# Side-chain changes in a minibinder against a SUKH-3 immunity protein

The target is the SUKH-3 immunity protein of a toxin-antitoxin system from Actinomycetes.

Target sequence: MAENDADALKLLHELDDPEWIEWPRGYDPRKTGRLFADLLARLNVAFESLCVSEQDVQDSSEYGRITIPDKATIAGTRIVVCVSKFGSLALICADNPRAYLGTEEAQQEGVLDATDLATTRAALTGLGYVVIPEELIENEYEGQTLLRTPGQRVSWWDRYFGER

Starting binder sequence: SKEDEEVLENMIEVIEKLAEDDPKFEKLLRLADELGDDVQSKINLIKAFFRELSAEELEEILEKHGDEMNPFFKNFLEEVLEEKKENQ

The predicted pose of the binder on its target:
């Protein structure tokens, strides 16, 4: 919804501190990791299957990812949840990050069932994550942080989930 | 050292008893077994599962099995129960 997108965009600007590029000021990797482990457990329960996780990614603003396996989803396509080191920001992606223009397109294409999306969102929000629409995170970065992305436009994705 | 292993063993024992009457606990045991030797992940999974139970079911479990529970497990369930009552 437009009001929720405006709030999300405002948060992206508020989290953007040029002095803290790879991770936020006051970053606590143990607290972040504990919340991520809770998310993994919550998703395992909700989808009745062991999800695959990758965490503590070096040289990236992304903290980690959880993959809900294709065998556990209604559409038969895996769901990838990306978690940032910043602001408990999270993305819900069908198949792979950036494979679709957000969850609306993924649902229209039949690769993401609305029930699975709601289940995934509830797990994230129940733990205090802030779910950002993938199409919003792809908007052009308008902040002051110097990001090195040769030959490419810089997006909010590069700010909060990008490699350094 | 091995205190988490003792908590987990007790959690599994209680869940095995619950599974005698309720198939969702048998599913939980099977999912926990898939985690192999990962004690912390098993504890996390079990805690996540119990957080989703209703206040009424948590009360029944505590009443029937509370005396059999490791203190850390029992305290966790009591905290979850109180959280659910506050959100009602």
């Amino acid at each position: 919804m437009a009001e929720n997108d405006a709030d999300a965009l405002k948060l992206l600007h508020e989290l953007d501190d040029p002095e803290w590029i790879e991770w936020p000021r006051g970053y606590d990797p143990r607290k972040t990791g504990r919340l991520f482990a809770d998310l993994l457990a919550r998703l395992n329960v909700a989808f009745e299957s062991l999800c695959v996780s990758e965490q503590d990614v070096q040289d990236s603003s992304e903290y980690g990812r959880i993959t809900i396996p294709d065998k556990a989803t209604i559409a038969g396509t895996r769901i990838v949840v990306c978690v940032s080191k910043f602001g408990s920001l999270a993305l819900i992606c069908a198949d792979n990050p950036r494979a679709y223009l957000g969850t609306e397109e993924a649902q229209q294409e039949g690769v993401l069932d609305a029930t699975d999306l709601a289940t995934t969102r509830a797990a994230l929000t129940g733990l205090g994550y802030v779910v950002i629409p993938e199409e919003l995170i792809e908007n052009e970065y308008e902040g002051q942080t110097l990001l090195r992305t040769p030959g490419q436009r810089v997006s909010w994705w590069d700010r909060y989930f990008g490699e350094r | 050292s091995k205190e988490d292993e003792e908590v987990l063993e007790n959690m599994i024992e209680v869940i095995e008893k619950l599974a005698e009457d309720d198939p969702k606990f048998e599913k939980l045991l099977r999912l926990a077994d898939e985690l192999g030797d990962d004690v912390q992940s098993k504890i996390n999974l079990i805690k996540a599962f119990f957080r989703e139970l209703s206040a009424e079911e948590l009360e029944e479990i505590l009443e029937k099995h509370g005396d059999e529970m490791n203190p850390f497990f029992k305290n966790f369930l009591e905290e979850v129960l109180e959280e659910k009552k506050e959100n009602q």

All structures and outcomes described here are computed predictions, not experimental measurements.

## Glu34 to Gln, Arg51 to Gln

With binder Glu34 and Arg51 both changed to Gln, the mutant is predicted to outperform the starting design. Gln34 keeps the contact with target Leu50. Position 51, previously disengaged, now grazes target Arg42, and binder Leu45 gains contact with target Val45. Removing a positive charge near Arg42 may help, although neither change is tested alone. The mutant becomes the parent sequence.

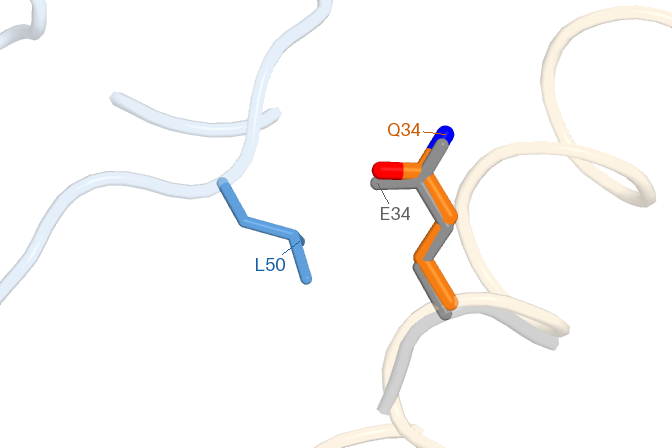
Glu34 to Gln beside target Leu50, with the old side chain gray, the new one orange and the target blue. Dashes in these pictures mark polar contacts in a single prediction; the description keeps to bonds found in a majority of the models.

## Gln34 to Glu, Leu35 to Phe, Glu52 to Arg

Introducing Gln34 to Glu, Leu35 to Phe and Glu52 to Arg sharply lowers predicted binding. In the parent sequence, positions 34 and 35 rest against target Leu50, and Glu52 forms a salt bridge with target Arg42. The mutant cannot be placed reliably, perhaps because Arg52 repels that arginine or Phe35 crowds the leucine. The parent sequence stays.

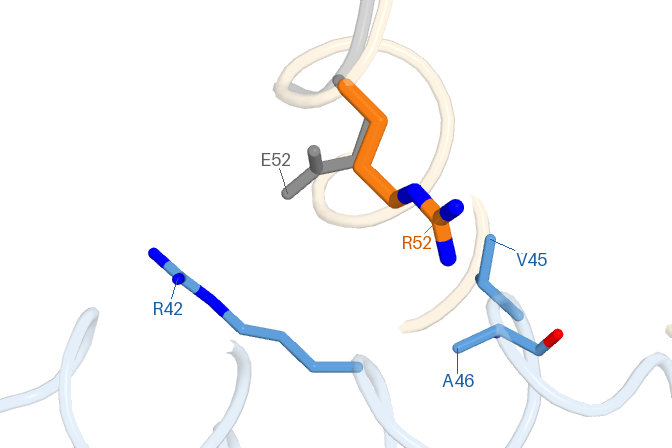
Glu52 to Arg, with target Arg42, Val45 and Ala46.

## Glu6 to Asp, Lys24 to Arg

Changing Glu6 to Asp and Lys24 to Arg leaves predicted affinity about the same. Both changes conserve charge, and neither position, in the binder's first and second helices, engages the target steadily before or after. They are not carried forward.

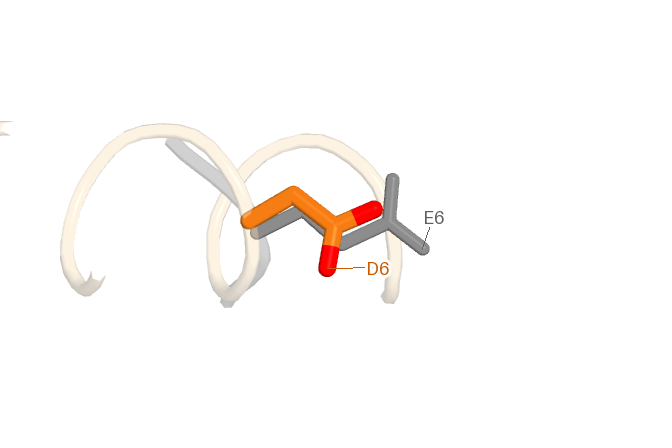
Glu6 to Asp, with no target residue near enough to draw.

## Leu31 to Tyr, Ala48 to Leu, Glu52 to Phe

If Leu31 changes to Tyr, Ala48 to Leu and Glu52 to Phe, the parent sequence remains by far the better predicted binder. Its Leu31 lies against the target loop of Glu48, Ser49 and Leu50, and its Ala48 against helical target residues Ala41 and Arg42. The mutant has no convincing bound arrangement. Larger side chains may not fit here, and Phe52 cannot form a salt bridge.

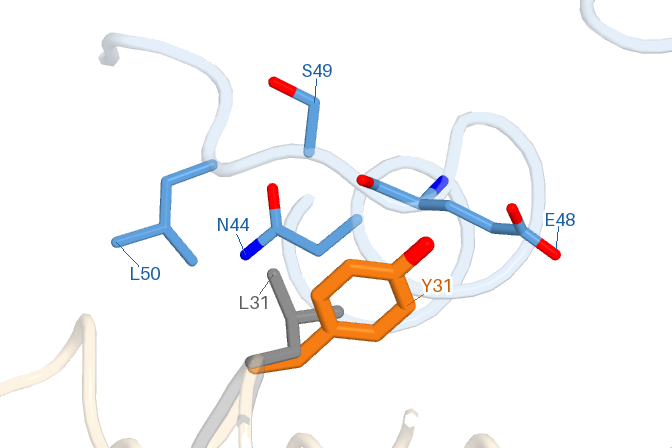
Leu31 to Tyr overlaid on the parent's pose, with target Asn44, Glu48, Ser49 and Leu50.

## Lys27 to Asn, Leu45 to Trp, Ala48 to Glu

Introducing Lys27 to Asn, Leu45 to Trp and Ala48 to Glu greatly weakens modelled binding. Binder Lys27 had paired with target Glu48, and binder Leu45 had covered target Asn44 and Val45. The mutant docks elsewhere, with Asn27 against target Leu35 and Gly128, Trp45 against target Asp7 and Leu11, and its new glutamate near the like charge of Asp7. These contacts apparently compensate poorly, and the parent sequence is retained.

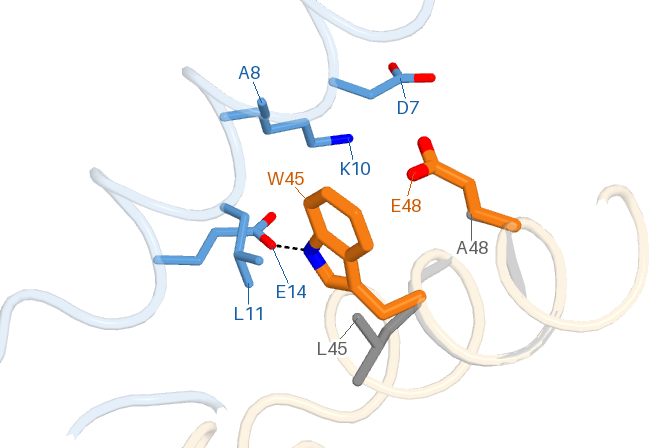
Leu45 to Trp and Ala48 to Glu near target Asp7, Leu11 and Glu14, with the parent overlaid on the mutant's pose.

## Leu31 to Ile, Phe49 to Gln

Changing Leu31 to Ile and Phe49 to Gln severely compromises predicted affinity, and the mutant is set aside. No dependable complex emerges. Isoleucine branches closer to the backbone and may fit the target loop less well, while glutamine replaces the nonpolar ring that covered target Val45.

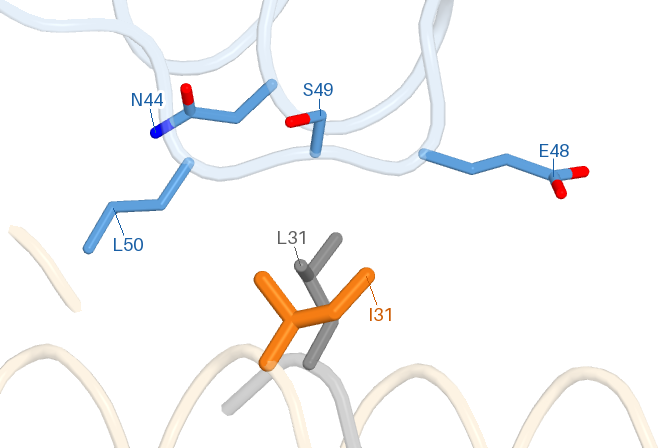
Leu31 to Ile, with target Asn44, Glu48, Ser49 and Leu50.

## Lys27 to Thr, Leu35 to Val, Asn44 to Thr

Against a mutant carrying Lys27 to Thr, Leu35 to Val and Asn44 to Thr, the parent sequence is expected to bind much better and is kept. Thr27 touches target Glu48 without a salt bridge, and Thr44 remains marginal. Val35 scarcely reaches target Leu50, which also loses binder Leu31 and Gln34, while binder Leu45 leaves target Asn44. Shorter side chains seem to loosen the second helix's hold on the loop.

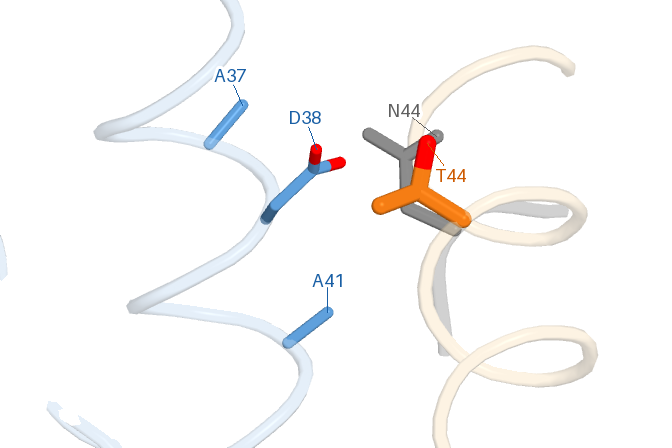
Asn44 to Thr, with target Ala37, Asp38 and Ala41.

## Glu13 to Ser, Ile15 to Ala, Lys27 to Arg

Introducing Glu13 to Ser, Ile15 to Ala and Lys27 to Arg raises predicted binding. Arg27 preserves the salt bridge to target Glu48, and its guanidinium group may pair better with the carboxylate. Positions 13 and 15 make no lasting target contact in either design, so the contacts alone do not explain the gain. All three changes enter the parent sequence.

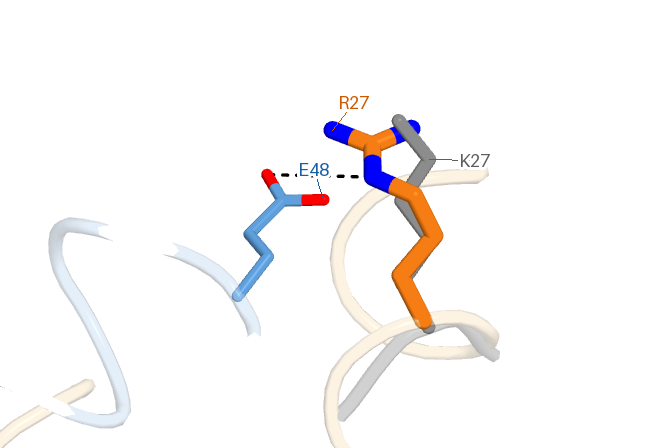
Lys27 to Arg, with target Glu48.

## Glu52 to Ser, His65 to Glu, Leu77 to Val

Changing Glu52 to Ser, His65 to Glu and Leu77 to Val boosts predicted affinity. The salt bridge to target Arg42 disappears, although binder Ala48 lies against that arginine, and Ser52 only brushes target Val45. Binder positions 65 and 77 stay off the interface. The bridge thus appears dispensable, but the source of the gain is unclear. This mutant becomes the parent sequence.

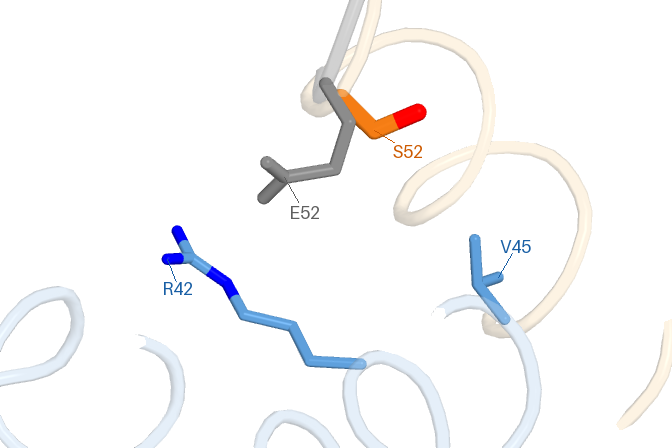
Glu52 to Ser, with target Arg42 and Val45.

## Phe49 to Tyr, Ser52 to Gly

If Phe49 changes to Tyr and Ser52 to Gly, the parent sequence remains the better predicted binder. Tyr49 still covers target Val45, while Gly52 loses serine's light touch there. The added hydroxyl may suit this nonpolar spot poorly, or glycine may destabilize the binder's third helix.

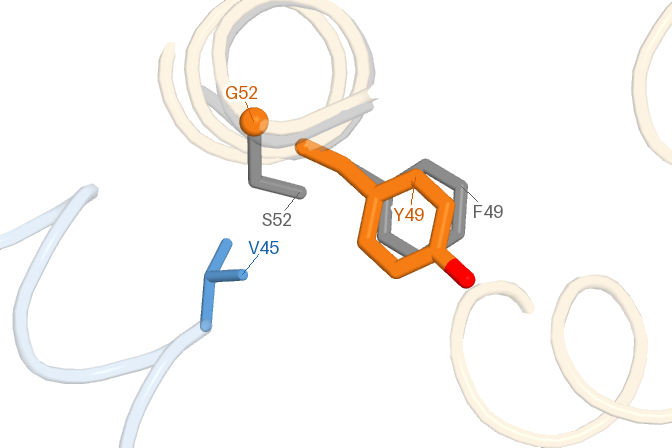
Phe49 to Tyr and Ser52 to Gly, with target Val45.

## Arg27 to Asn, Leu31 to Arg, Leu45 to Glu

Introducing Arg27 to Asn, Leu31 to Arg and Leu45 to Glu reduces computed binding steeply, so the parent sequence stands. The mutant's placement is uncertain. Target Glu48 loses its charged partner, and the leucines that met the target's loop and helix give way to charges that are probably costly to bury.

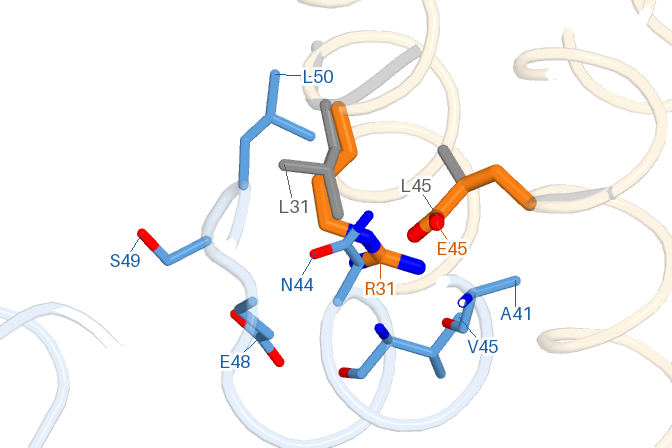
Leu31 to Arg and Leu45 to Glu overlaid on the parent's pose, with target Asn44, Val45, Glu48 and Leu50.

## Leu31 to Val, Phe49 to Met

Changing Leu31 to Val and Phe49 to Met greatly diminishes predicted affinity, and neither change is kept. Val31 still meets target Glu48 and Ser49 but no longer reaches Leu50. Met49 retains contact with target Val45, and binder Arg27 adds packing against target Glu48. Valine's shorter reach or the loss of the broad aromatic face could account for the decline.

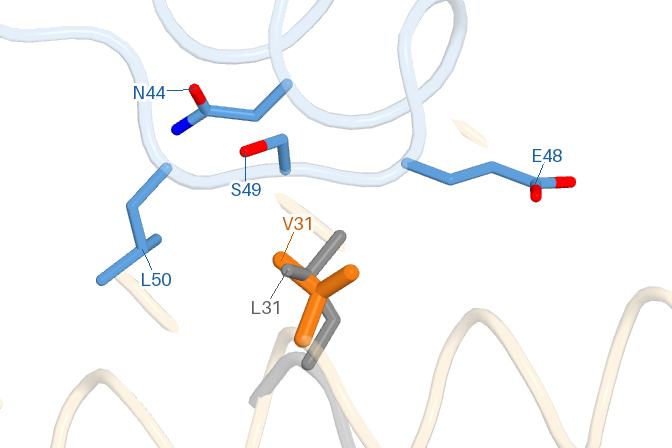
Leu31 to Val, with target Asn44, Glu48, Ser49 and Leu50.

## Arg27 to Gln, Ala48 to Met

With Arg27 changed to Gln and Ala48 to Met, the parent sequence stays far ahead in modelled binding. The mutant relocates: Gln27 hydrogen-bonds to target Ser88 and the backbone of Leu127, and Met48 meets target Asp7. As with the earlier relocation, a neutral residue at 27 accompanies a larger one at 48, suggesting that the salt bridge, the close alanine fit or both help select the site.

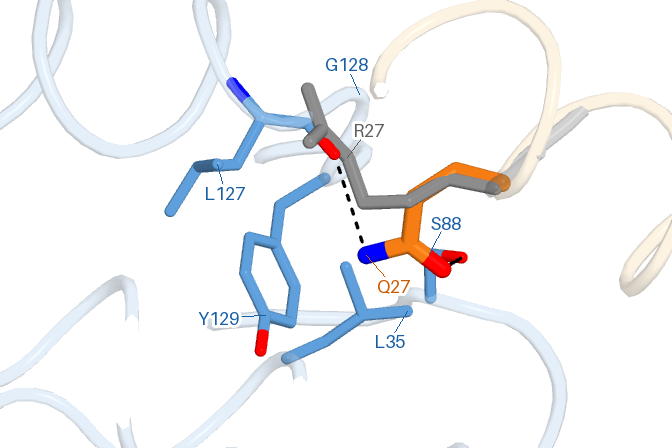
Arg27 to Gln near target Leu35, Ser88, Leu127 and Gly128, with the parent overlaid on the mutant's pose.

## Leu31 to Val, Asn44 to His, Leu45 to Gln

Introducing Leu31 to Val, Asn44 to His and Leu45 to Gln strongly lowers predicted binding. The binder shifts, with Gln45 hydrogen-bonding to target Asn44 and the Ala41 backbone, Val31 meeting target Asn44 and Glu48, and His44 disengaged. Binder Arg27 loses its salt bridge, and Ala48 leaves target Ala41 and Arg42. The new hydrogen bonds seem a poor exchange, and the parent sequence is retained.

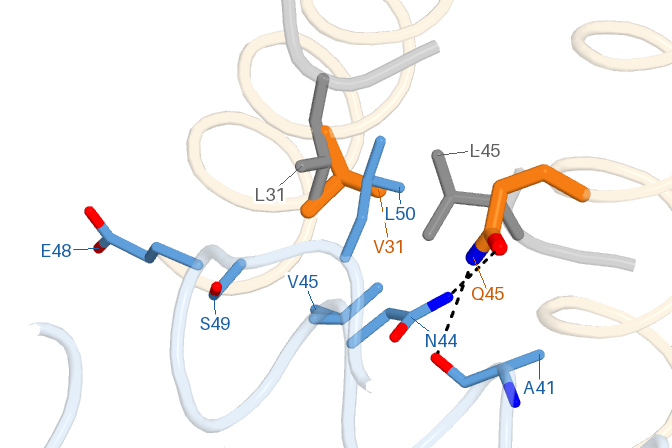
Leu31 to Val and Leu45 to Gln, with target Ala41, Asn44, Val45 and Glu48 through Leu50.

## Arg27 to Ser, Ala48 to Leu, Ser52 to Trp

Changing Arg27 to Ser, Ala48 to Leu and Ser52 to Trp heavily compromises expected affinity, and the mutant is dropped. It yields no trustworthy pose. Serine cannot supply the charge that paired with target Glu48, and the added bulk may hold the third helix away from target Ala41, Arg42 and Val45.

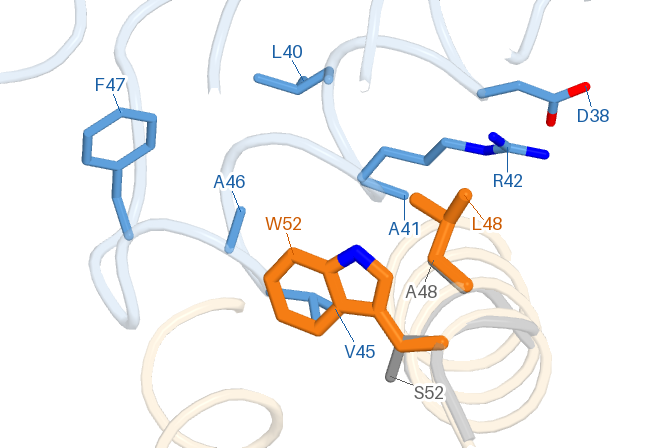
Ala48 to Leu and Ser52 to Trp overlaid on the parent's pose, with target Ala41, Arg42, Val45 and their neighbors.

## Arg27 to Lys, Leu31 to Ile, Leu45 to Gly

If Arg27 changes to Lys, Leu31 to Ile and Leu45 to Gly, the parent sequence remains much the stronger predicted binder. The mutant finds no well-defined position. Lys27 formed the salt bridge in earlier designs, so the other changes are likelier causes: Ile31 reshapes the side chain facing the loop, and Gly45 removes the one covering target Asn44 and Val45.

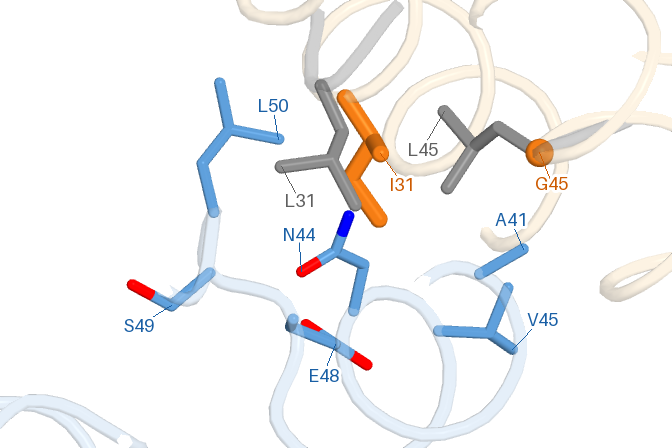
Leu31 to Ile and Leu45 to Gly overlaid on the parent's pose, with target Asn44, Val45 and Glu48 through Leu50.

## Asn44 to Trp, Phe49 to Trp

Introducing Trp in place of both Asn44 and Phe49 sharply reduces computed binding. Trp44 settles against target Ala37 and Asp38, and binder Gln51 gains a hydrogen bond to target Arg42. However, Trp49 only skims target Val45, and binder Leu45 loses target Asn44. Contacts at the rim apparently cannot replace central packing, and the parent sequence stays.

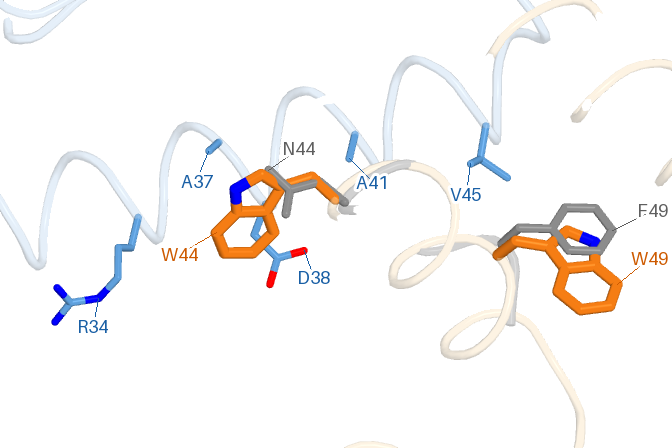
Asn44 to Trp and Phe49 to Trp, with target Ala37, Asp38, Ala41 and Val45.

## What the target asks of a binder

The best design is the mutant that adds Glu52 to Ser, His65 to Glu and Leu77 to Val to the previously retained Ser13, Ala15, Arg27, Gln34 and Gln51. It is predicted to bind far better than the starting design, through a confidently modelled interface.

Final binder sequence: SKEDEEVLENMISVAEKLAEDDPKFERLLRLADQLGDDVQSKINLIKAFFQSLSAEELEEILEKEGDEMNPFFKNFVEEVLEEKKENQ

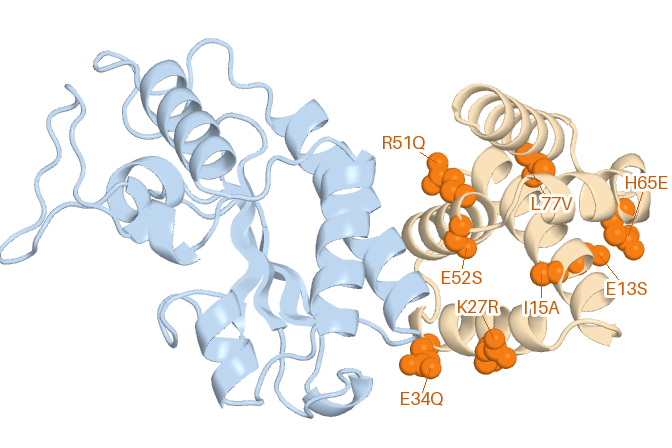
The final complex, with the target pale blue, the binder pale orange and side chains that differ from the start as orange spheres.

The predictions favor a closely fitted, largely nonpolar face on two binder helices, although the grouped changes leave each residue's role an inference. On the second helix, they favor a positive charge at 27 (arginine in the best design) opposite target Glu48, leucine at 31 against the target loop, and Gln34 and Leu35 around target Leu50. On the third, they favor leucine at 45 over target Asn44 and Val45, a small alanine at 48 against target Ala41 and Arg42, and phenylalanine at 49 on target Val45. Serine suffices at 52.

The predictions disfavor combinations that remove the binder's charge at 27, shorten, reshape or add polarity to its interface leucines, enlarge Ala48, replace Phe49, or put arginine, an aromatic ring or glycine at 52. Every predicted gain leaves binder Leu31, Leu35, Leu45, Ala48 and Phe49 intact.